# Designing a minibinder against ketosteroid isomerase

How can a binder grip a surface where small alanines and glycines lie among greasy side chains and scattered charges? This site on ketosteroid isomerase from Actinomycetes poses that problem for an 85-residue helical minibinder. All structures and outcomes here are computed predictions, untested by experiment.

Target sequence: MTTPLQTLSSYNDALAAGDMDAFVALLAPEIVWHQPGSHPLSGDHTGPGAVLDLLGGFMTASAGTFQVRPTDAPRVNGDLVALPVEFSGAREGRADLAMAGTDLFRISGGLIREVWLFSADQDVENAFWA

Starting binder: DEEEEEEEYRELLMALRLIIAVLRRNYKGYDFPEDLEDIADNPSEDTIDEFEEIVERYPFSPRMKRVLYSMLRRLRRRLREAEEQ

The two are predicted to dock like this:
Amino acid sequence: MTTPLQTLSSYNDALAAGDMDAFVALLAPEIVWHQPGSHPLSGDHTGPGAVLDLLGGFMTASAGTFQVRPTDAPRVNGDLVALPVEFSGAREGRADLAMAGTDLFRISGGLIREVWLFSADQDVENAFWA
Amino acid sequence: DEEEEEEEYRELLMALRLIIAVLRRNYKGYDFPEDLEDIADNPSEDTIDEFEEIVERYPFSPRMKRVLYSMLRRLRRRLREAEEQ
């Protein structure tokens, strides 16, 4: 039986390797990814394709500089896993983004079913992606 | 810093892999080469040239084209710098 932590580990490994097939395979067909705020990529992104498009949107907006990195060990409560992260990127004409956040994952059956990002400074994040 | 530059290079290649995956999903009616990922797996002047032809030929938005060309210029610069060493 795959644990939530094993699934998260595989997810992080797929992203680190740029293995998009492995990444998408870890997403439940009904996944919802909740991006906070009021910028063009904010809101709910439903399905593995929409999640891939969301990540692609961040990469496009940042000309490939967008990154998310774990900053501490994940914390588990049943199906929920909280992962402290730092996300960063650069856009022409804007101050660089480097912001603490937490990704909260709901993981069951070896698949990621729901994700919420909690950002340290929502106003800065909104302005960066506007 | 050479370590930061190498990390940025690897991240650029990973970003291209992700973008290729997005393109394949969103433009299923187009006949993308089966080896398009070679720009990330085995970057070279030839693989960059091939990707540039796709950017030019396909109806991407003007913003998408500018981003893709910017990334390809950065990749080409890094390859040429490595050859000069």

Each trial mutates the working design, the best binder so far.

## Trial 1

How does Ala21Gly + Val67Phe alter the way the binder recognises the target?

Prediction: Recognition worsens sharply, and the starting design stays.

Binder Ala21 rests against target Met20, and binder Val67 against target Thr60 and Ala63. The mutant cannot be placed reliably. Glycine may loosen helix 1, or phenylalanine may crowd the contact made by helix 4.

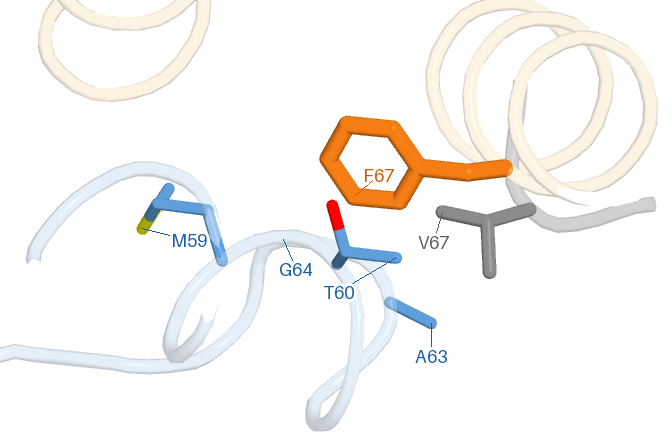
Val67Phe, with the old side chain gray, the new one orange, and target Thr60, Ala63 and their neighbours blue. Dashes in these pictures mark polar contacts in a single prediction; the discussion ignores those that don't recur across predictions.

## Trial 2

What is the call on Met14Val: keep, cut, or indifferent?

Prediction: Keep; binding improves greatly.

This helix 1 position trades target Ala16 for Ala17 and Gly18. Further along, binder Ala15, Ala21 and Arg25 gain contacts with target Met59, Leu52 and Asp53, respectively. The shorter side chain probably lets the helix settle closer.

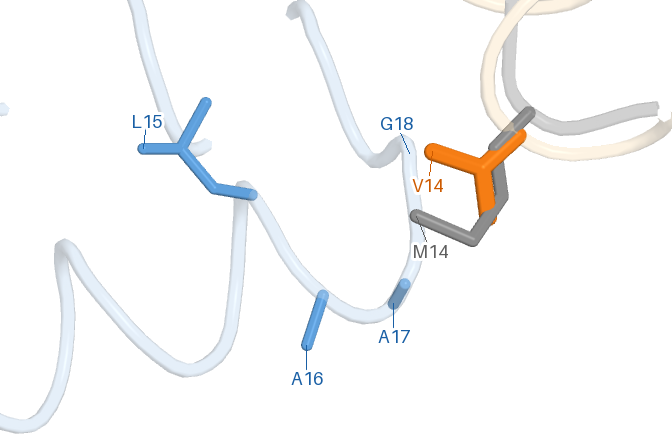
Met14Val beside target Ala16, Ala17 and Gly18.

## Trial 3

Does Leu18Ile + Val22Ala bring about stronger binding than the working design's?

Prediction: Yes, stronger binding results, and both mutations are kept.

Binder Ile18 retains leucine's hydrophobic partners, target Met20, Leu55 and Met59. Binder Val22 leans on target Leu52, whereas alanine only grazes that area, and binder Val14 loses target Gly18. The fit may be easier, but the contacts do not explain the gain.

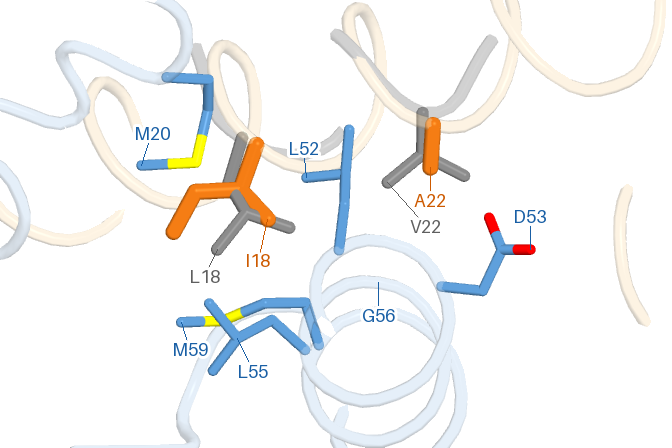
Leu18Ile + Val22Ala among target Met20, Leu52, Leu55 and Met59.

## Trial 4

Does Ala21Arg + Arg63Asp strengthen or weaken the complex?

Prediction: It does neither, so the working design stands.

Binder Arg21 keeps alanine's contacts with target Met20 and Leu52 and adds a salt bridge to target Asp21. Binder Asp63 removes a positive charge near target Arg91 but finds no lasting partner. Water may blunt both electrostatic benefits, or the mutations may offset each other.

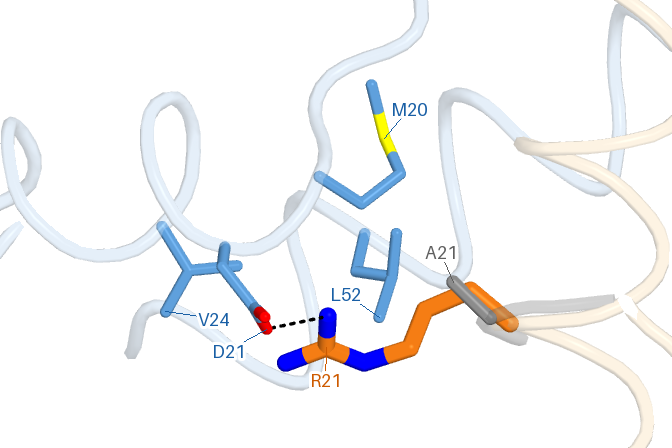
Ala21Arg with target Met20, Asp21 and Leu52.

## Trial 5

Which binds more strongly, Ala15Gln + Ile19Thr or the working design?

Prediction: The working design, by far.

Binder Ala15 lies against target Gly64, and binder Ile19 against target Met59 and Thr60. No dependable arrangement emerges for the mutant. Glutamine may not fit so near the target backbone, while threonine offers less hydrophobic surface.

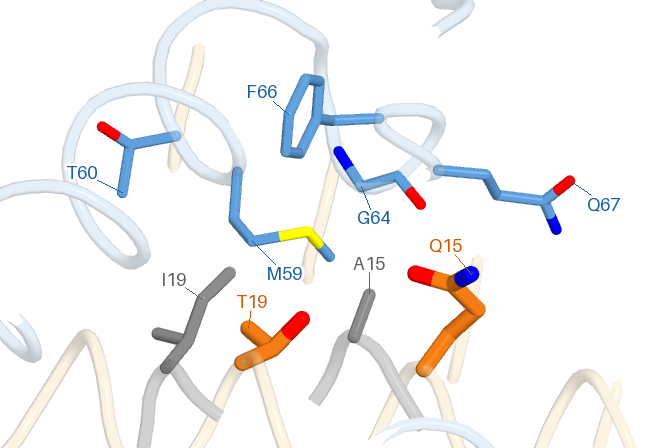
Ala15Gln + Ile19Thr near target Met59, Thr60 and Gly64.

## Trial 6

How does Glu11Ile alter recognition of the target?

Prediction: Recognition is essentially unchanged, and glutamate stays.

Either side chain rests against target Gln67, suggesting that this helix 1 contact does not need a negative charge.

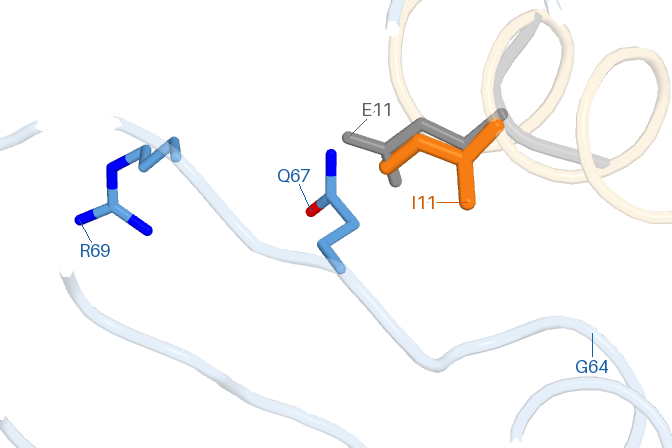
Glu11Ile beside target Gln67 and Arg69.

## Trial 7

Keep, cut, or indifferent: what is the call on Ile18Tyr?

Prediction: Cut; binding worsens.

Tyrosine keeps isoleucine's partners, reaches target Leu15, Gly18 and Leu52, and hydrogen-bonds to the backbone of that Leu15. However, binder Ala21 loses target Leu52. The bulky ring may prop the helix away despite making more contacts itself.

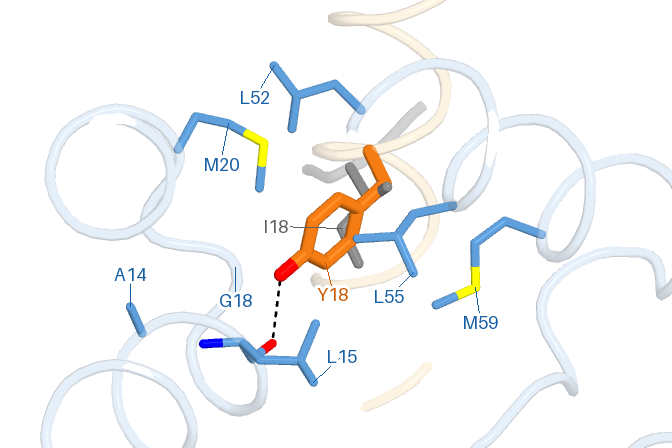
Ile18Tyr among target Leu15, Met20, Leu52, Leu55 and Met59.

## Trial 8

Does Glu11Asn + Ser70Lys give stronger binding than the working design?

Prediction: Yes, binding strengthens, and both carry forward.

Binder Asn11 maintains the contact with target Gln67. In helix 4, where serine has no regular partner, Lys70 brushes target Ala63 and Glu92. Binder Val14 also regains target Gly18. Lysine's attraction to the glutamate may help, though either mutation could be responsible.

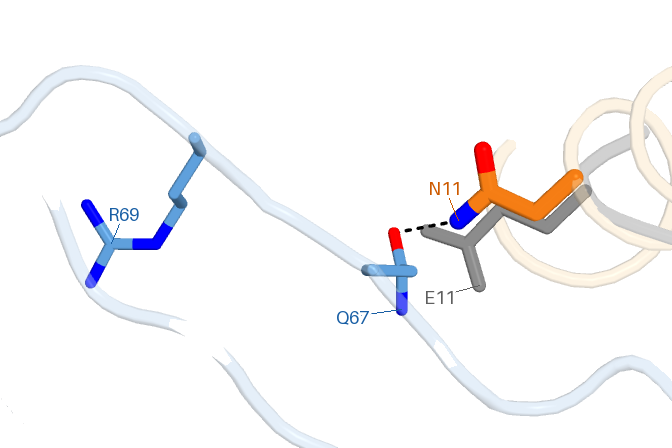
Glu11Asn beside target Gln67 and Arg69.

## Trial 9

Does Arg10Gln + Phe32Leu strengthen or weaken the complex?

Prediction: It strengthens it, and both join the working design.

Neither binder position, 10 in helix 1 or 32 in a loop, touches the target consistently before or after, and binder Val14 loses target Gly18. The contacts leave this gain unexplained; an effect on the binder's own fold is possible.

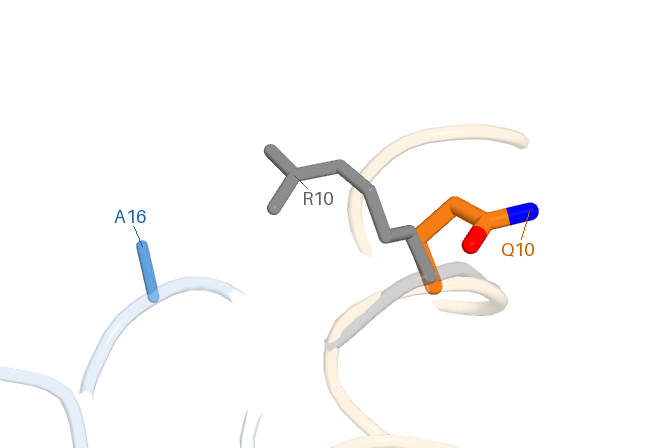
Arg10Gln with target Ala16.

## Trial 10

How does Arg17Met + Ile39Leu rank against the working design?

Prediction: The working design binds more strongly and stays.

Like arginine, binder Met17 covers target Gly18, while position 39 in helix 2 remains off the interface. Binder Val14 shifts from target Ala17 to Gly18, and binder Ala15 gains target Met59. Helix 1 may be sitting less favorably.

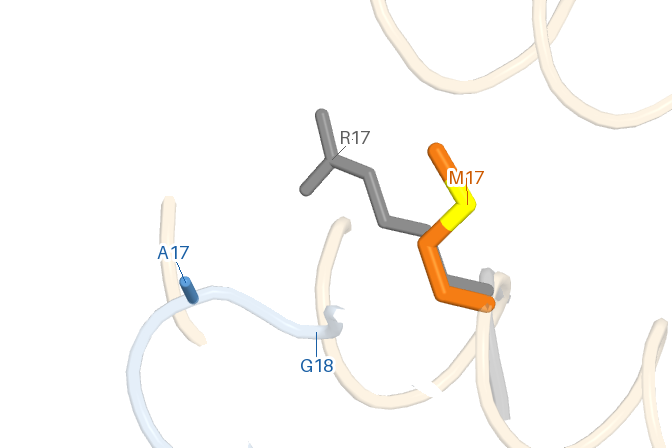
Arg17Met beside target Ala17 and Gly18.

## Trial 11

How does Arg17Met + Asp35Ala alter recognition?

Prediction: Recognition worsens, and both are dropped.

Binder loop position 35 has no stable target partner in either form. Binder Met17 again covers target Gly18, and binder Val14 again leaves target Ala17. The repetition points to the loss of arginine, although that mutation is never tested alone.

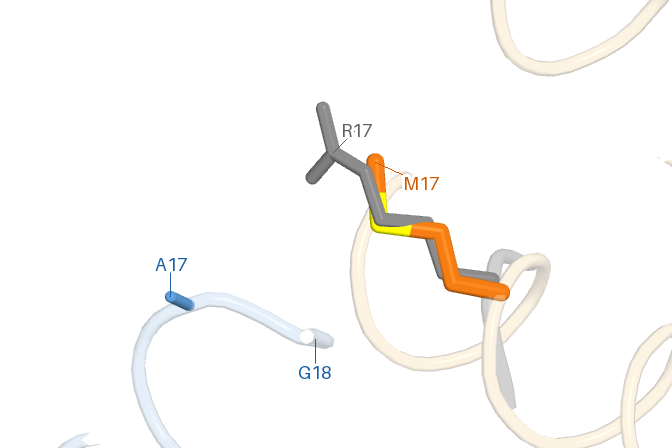
Arg17Met with target Ala17 and Gly18.

## Trial 12

What is the call on Pro33Lys + Ile39Leu: keep, cut, or indifferent?

Prediction: Cut; binding worsens.

Unlike proline, binder Lys33 reaches from its loop to form a salt bridge with target Asp21. Binder Leu39 stays out of contact, and binder Asn11 loses target Gln67. Lost loop rigidity or altered packing within the binder may outweigh the new bridge.

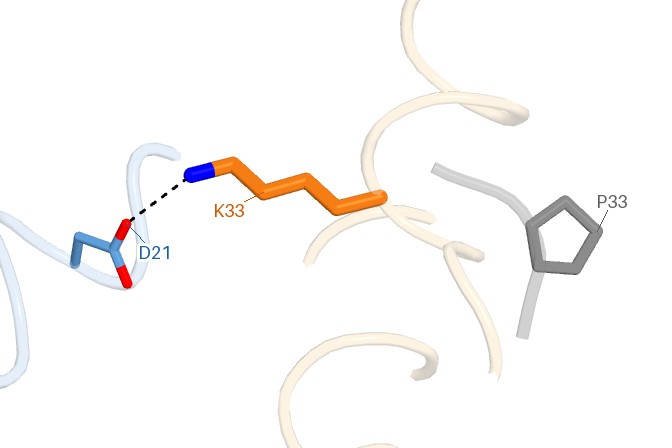
Pro33Lys near target Asp21, with the old binder overlaid on the new pose.

## Trial 13

Does Ala15Leu + Arg17Gln bring about stronger binding than the working design's?

Prediction: No, binding weakens severely, and neither is kept.

Binder Ala15 and Arg17 lie on target Gly64 and Gly18, respectively; the mutant finds no convincing placement. As in trial 5, enlarging position 15 may cause a clash, though losing arginine could contribute.

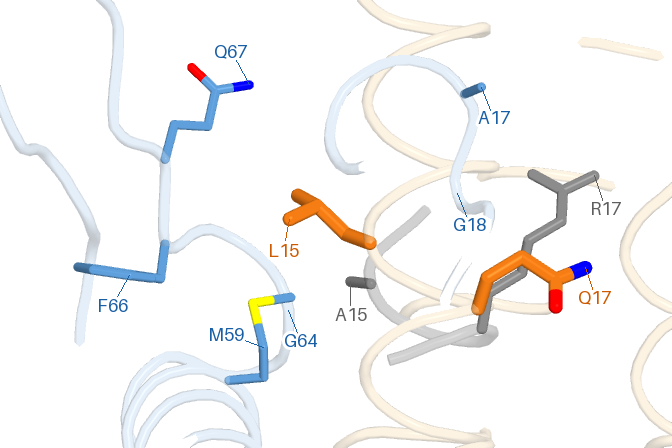
Ala15Leu + Arg17Gln near target Gly18, Met59 and Gly64.

## Trial 14

Does Ile19Leu + Arg74Lys strengthen or weaken the complex?

Prediction: It weakens it, so both are discarded.

Binder Leu19 keeps target Met59 and adds Gly56. Binder Arg74 hydrogen-bonds to the backbone of target Ala63, whereas lysine only skims that residue and target Thr65. Losing this bond is a plausible cause, but leucine's different shape may matter too.

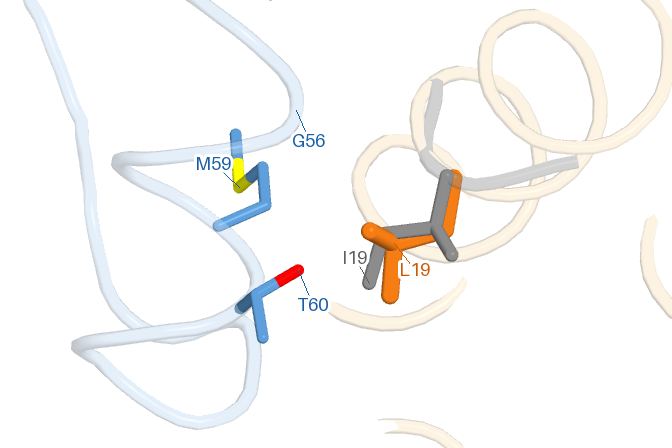
Ile19Leu beside target Gly56, Met59 and Thr60.

## Trial 15

Which binds more strongly, Asn11Glu + Val14Leu or the working design?

Prediction: The working design, which is retained.

Binder Glu11 adds a hydrogen bond to the existing contact with target Gln67. Binder Leu14 gives up valine's hold on target Ala17 and only brushes target Leu15 and Gly18. Leucine, like methionine, may be too long here, although reversing part of trial 8 could also hurt.

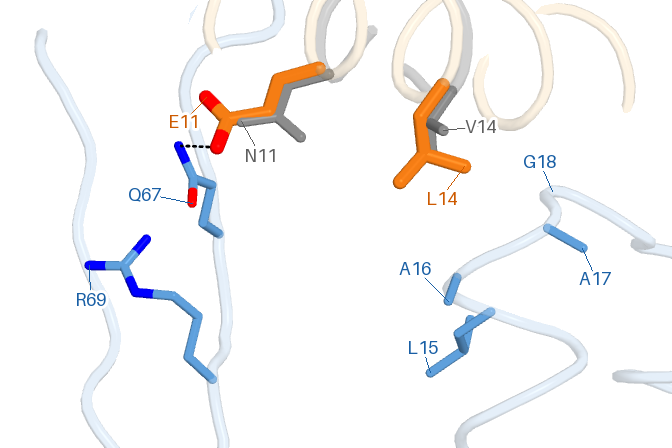
Asn11Glu + Val14Leu near target Leu15, Ala17, Gly18 and Gln67.

## Trial 16

How does Val14Gln + Ile18Leu alter recognition?

Prediction: Recognition worsens drastically, and both are rejected.

Binder Val14 meets target Ala17, and binder Ile18 meets target Met20, Leu55 and Met59; the mutant's position is uncertain. Since earlier designs accommodate leucine at 18, the longer, polar glutamine is the likelier cause.

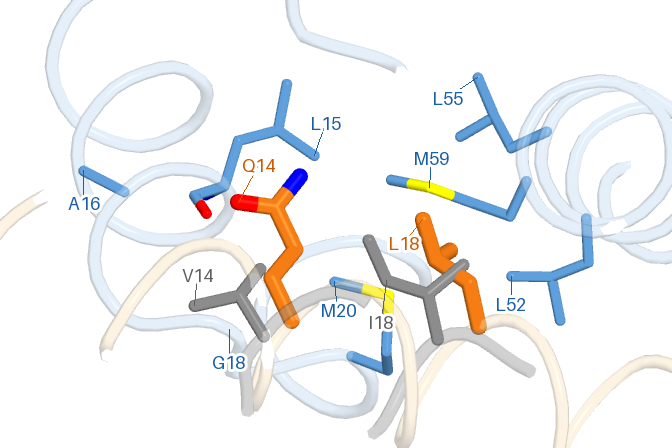
Val14Gln + Ile18Leu near target Gly18, Met20, Leu55 and Met59.

## What does this target want from a binder?

The best design carries Arg10Gln + Glu11Asn + Met14Val + Leu18Ile + Val22Ala + Phe32Leu + Ser70Lys. Its interface is modelled confidently, and it is predicted to bind far better than the start.

Final binder: DEEEEEEEYQNLLVALRIIIAALRRNYKGYDLPEDLEDIADNPSEDTIDEFEEIVERYPFSPRMKRVLYKMLRRLRRRLREAEEQ

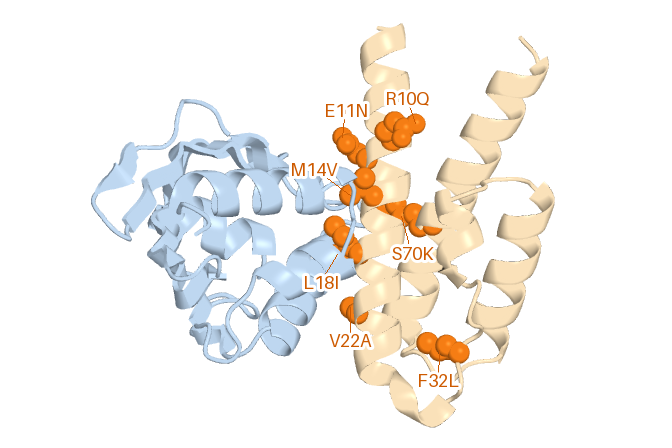
The final complex, with the target pale blue, the binder pale orange and the mutated side chains as orange spheres.

The predictions favor a compact, nonpolar face on binder helix 1. Valine at 14, against target Ala17, is the clearest gain. Isoleucines at 18 and 19 together cover target Met20, Leu55 and Met59, while alanines at 15, 21 and 22 appear to allow a close approach. On helix 4, binder Met64, Val67 and Met71 span target Thr60, Ala63 and Gly64.

Around this core, the favored design places polar side chains: binder Asn11 on target Gln67, Arg17 over target Gly18, Arg25 and Asn26 bonding to target Asp53, and Lys70 and Arg74 at target Ala63, with the arginine holding its backbone.

The predictions disfavor longer side chains at binder position 14 and tyrosine at 18. Paired mutations also caution against enlarging Ala15 or Val67 and replacing Arg17 or Arg74. An extra salt bridge or hydrogen bond is no assurance of better predicted binding; close fit appears to matter more.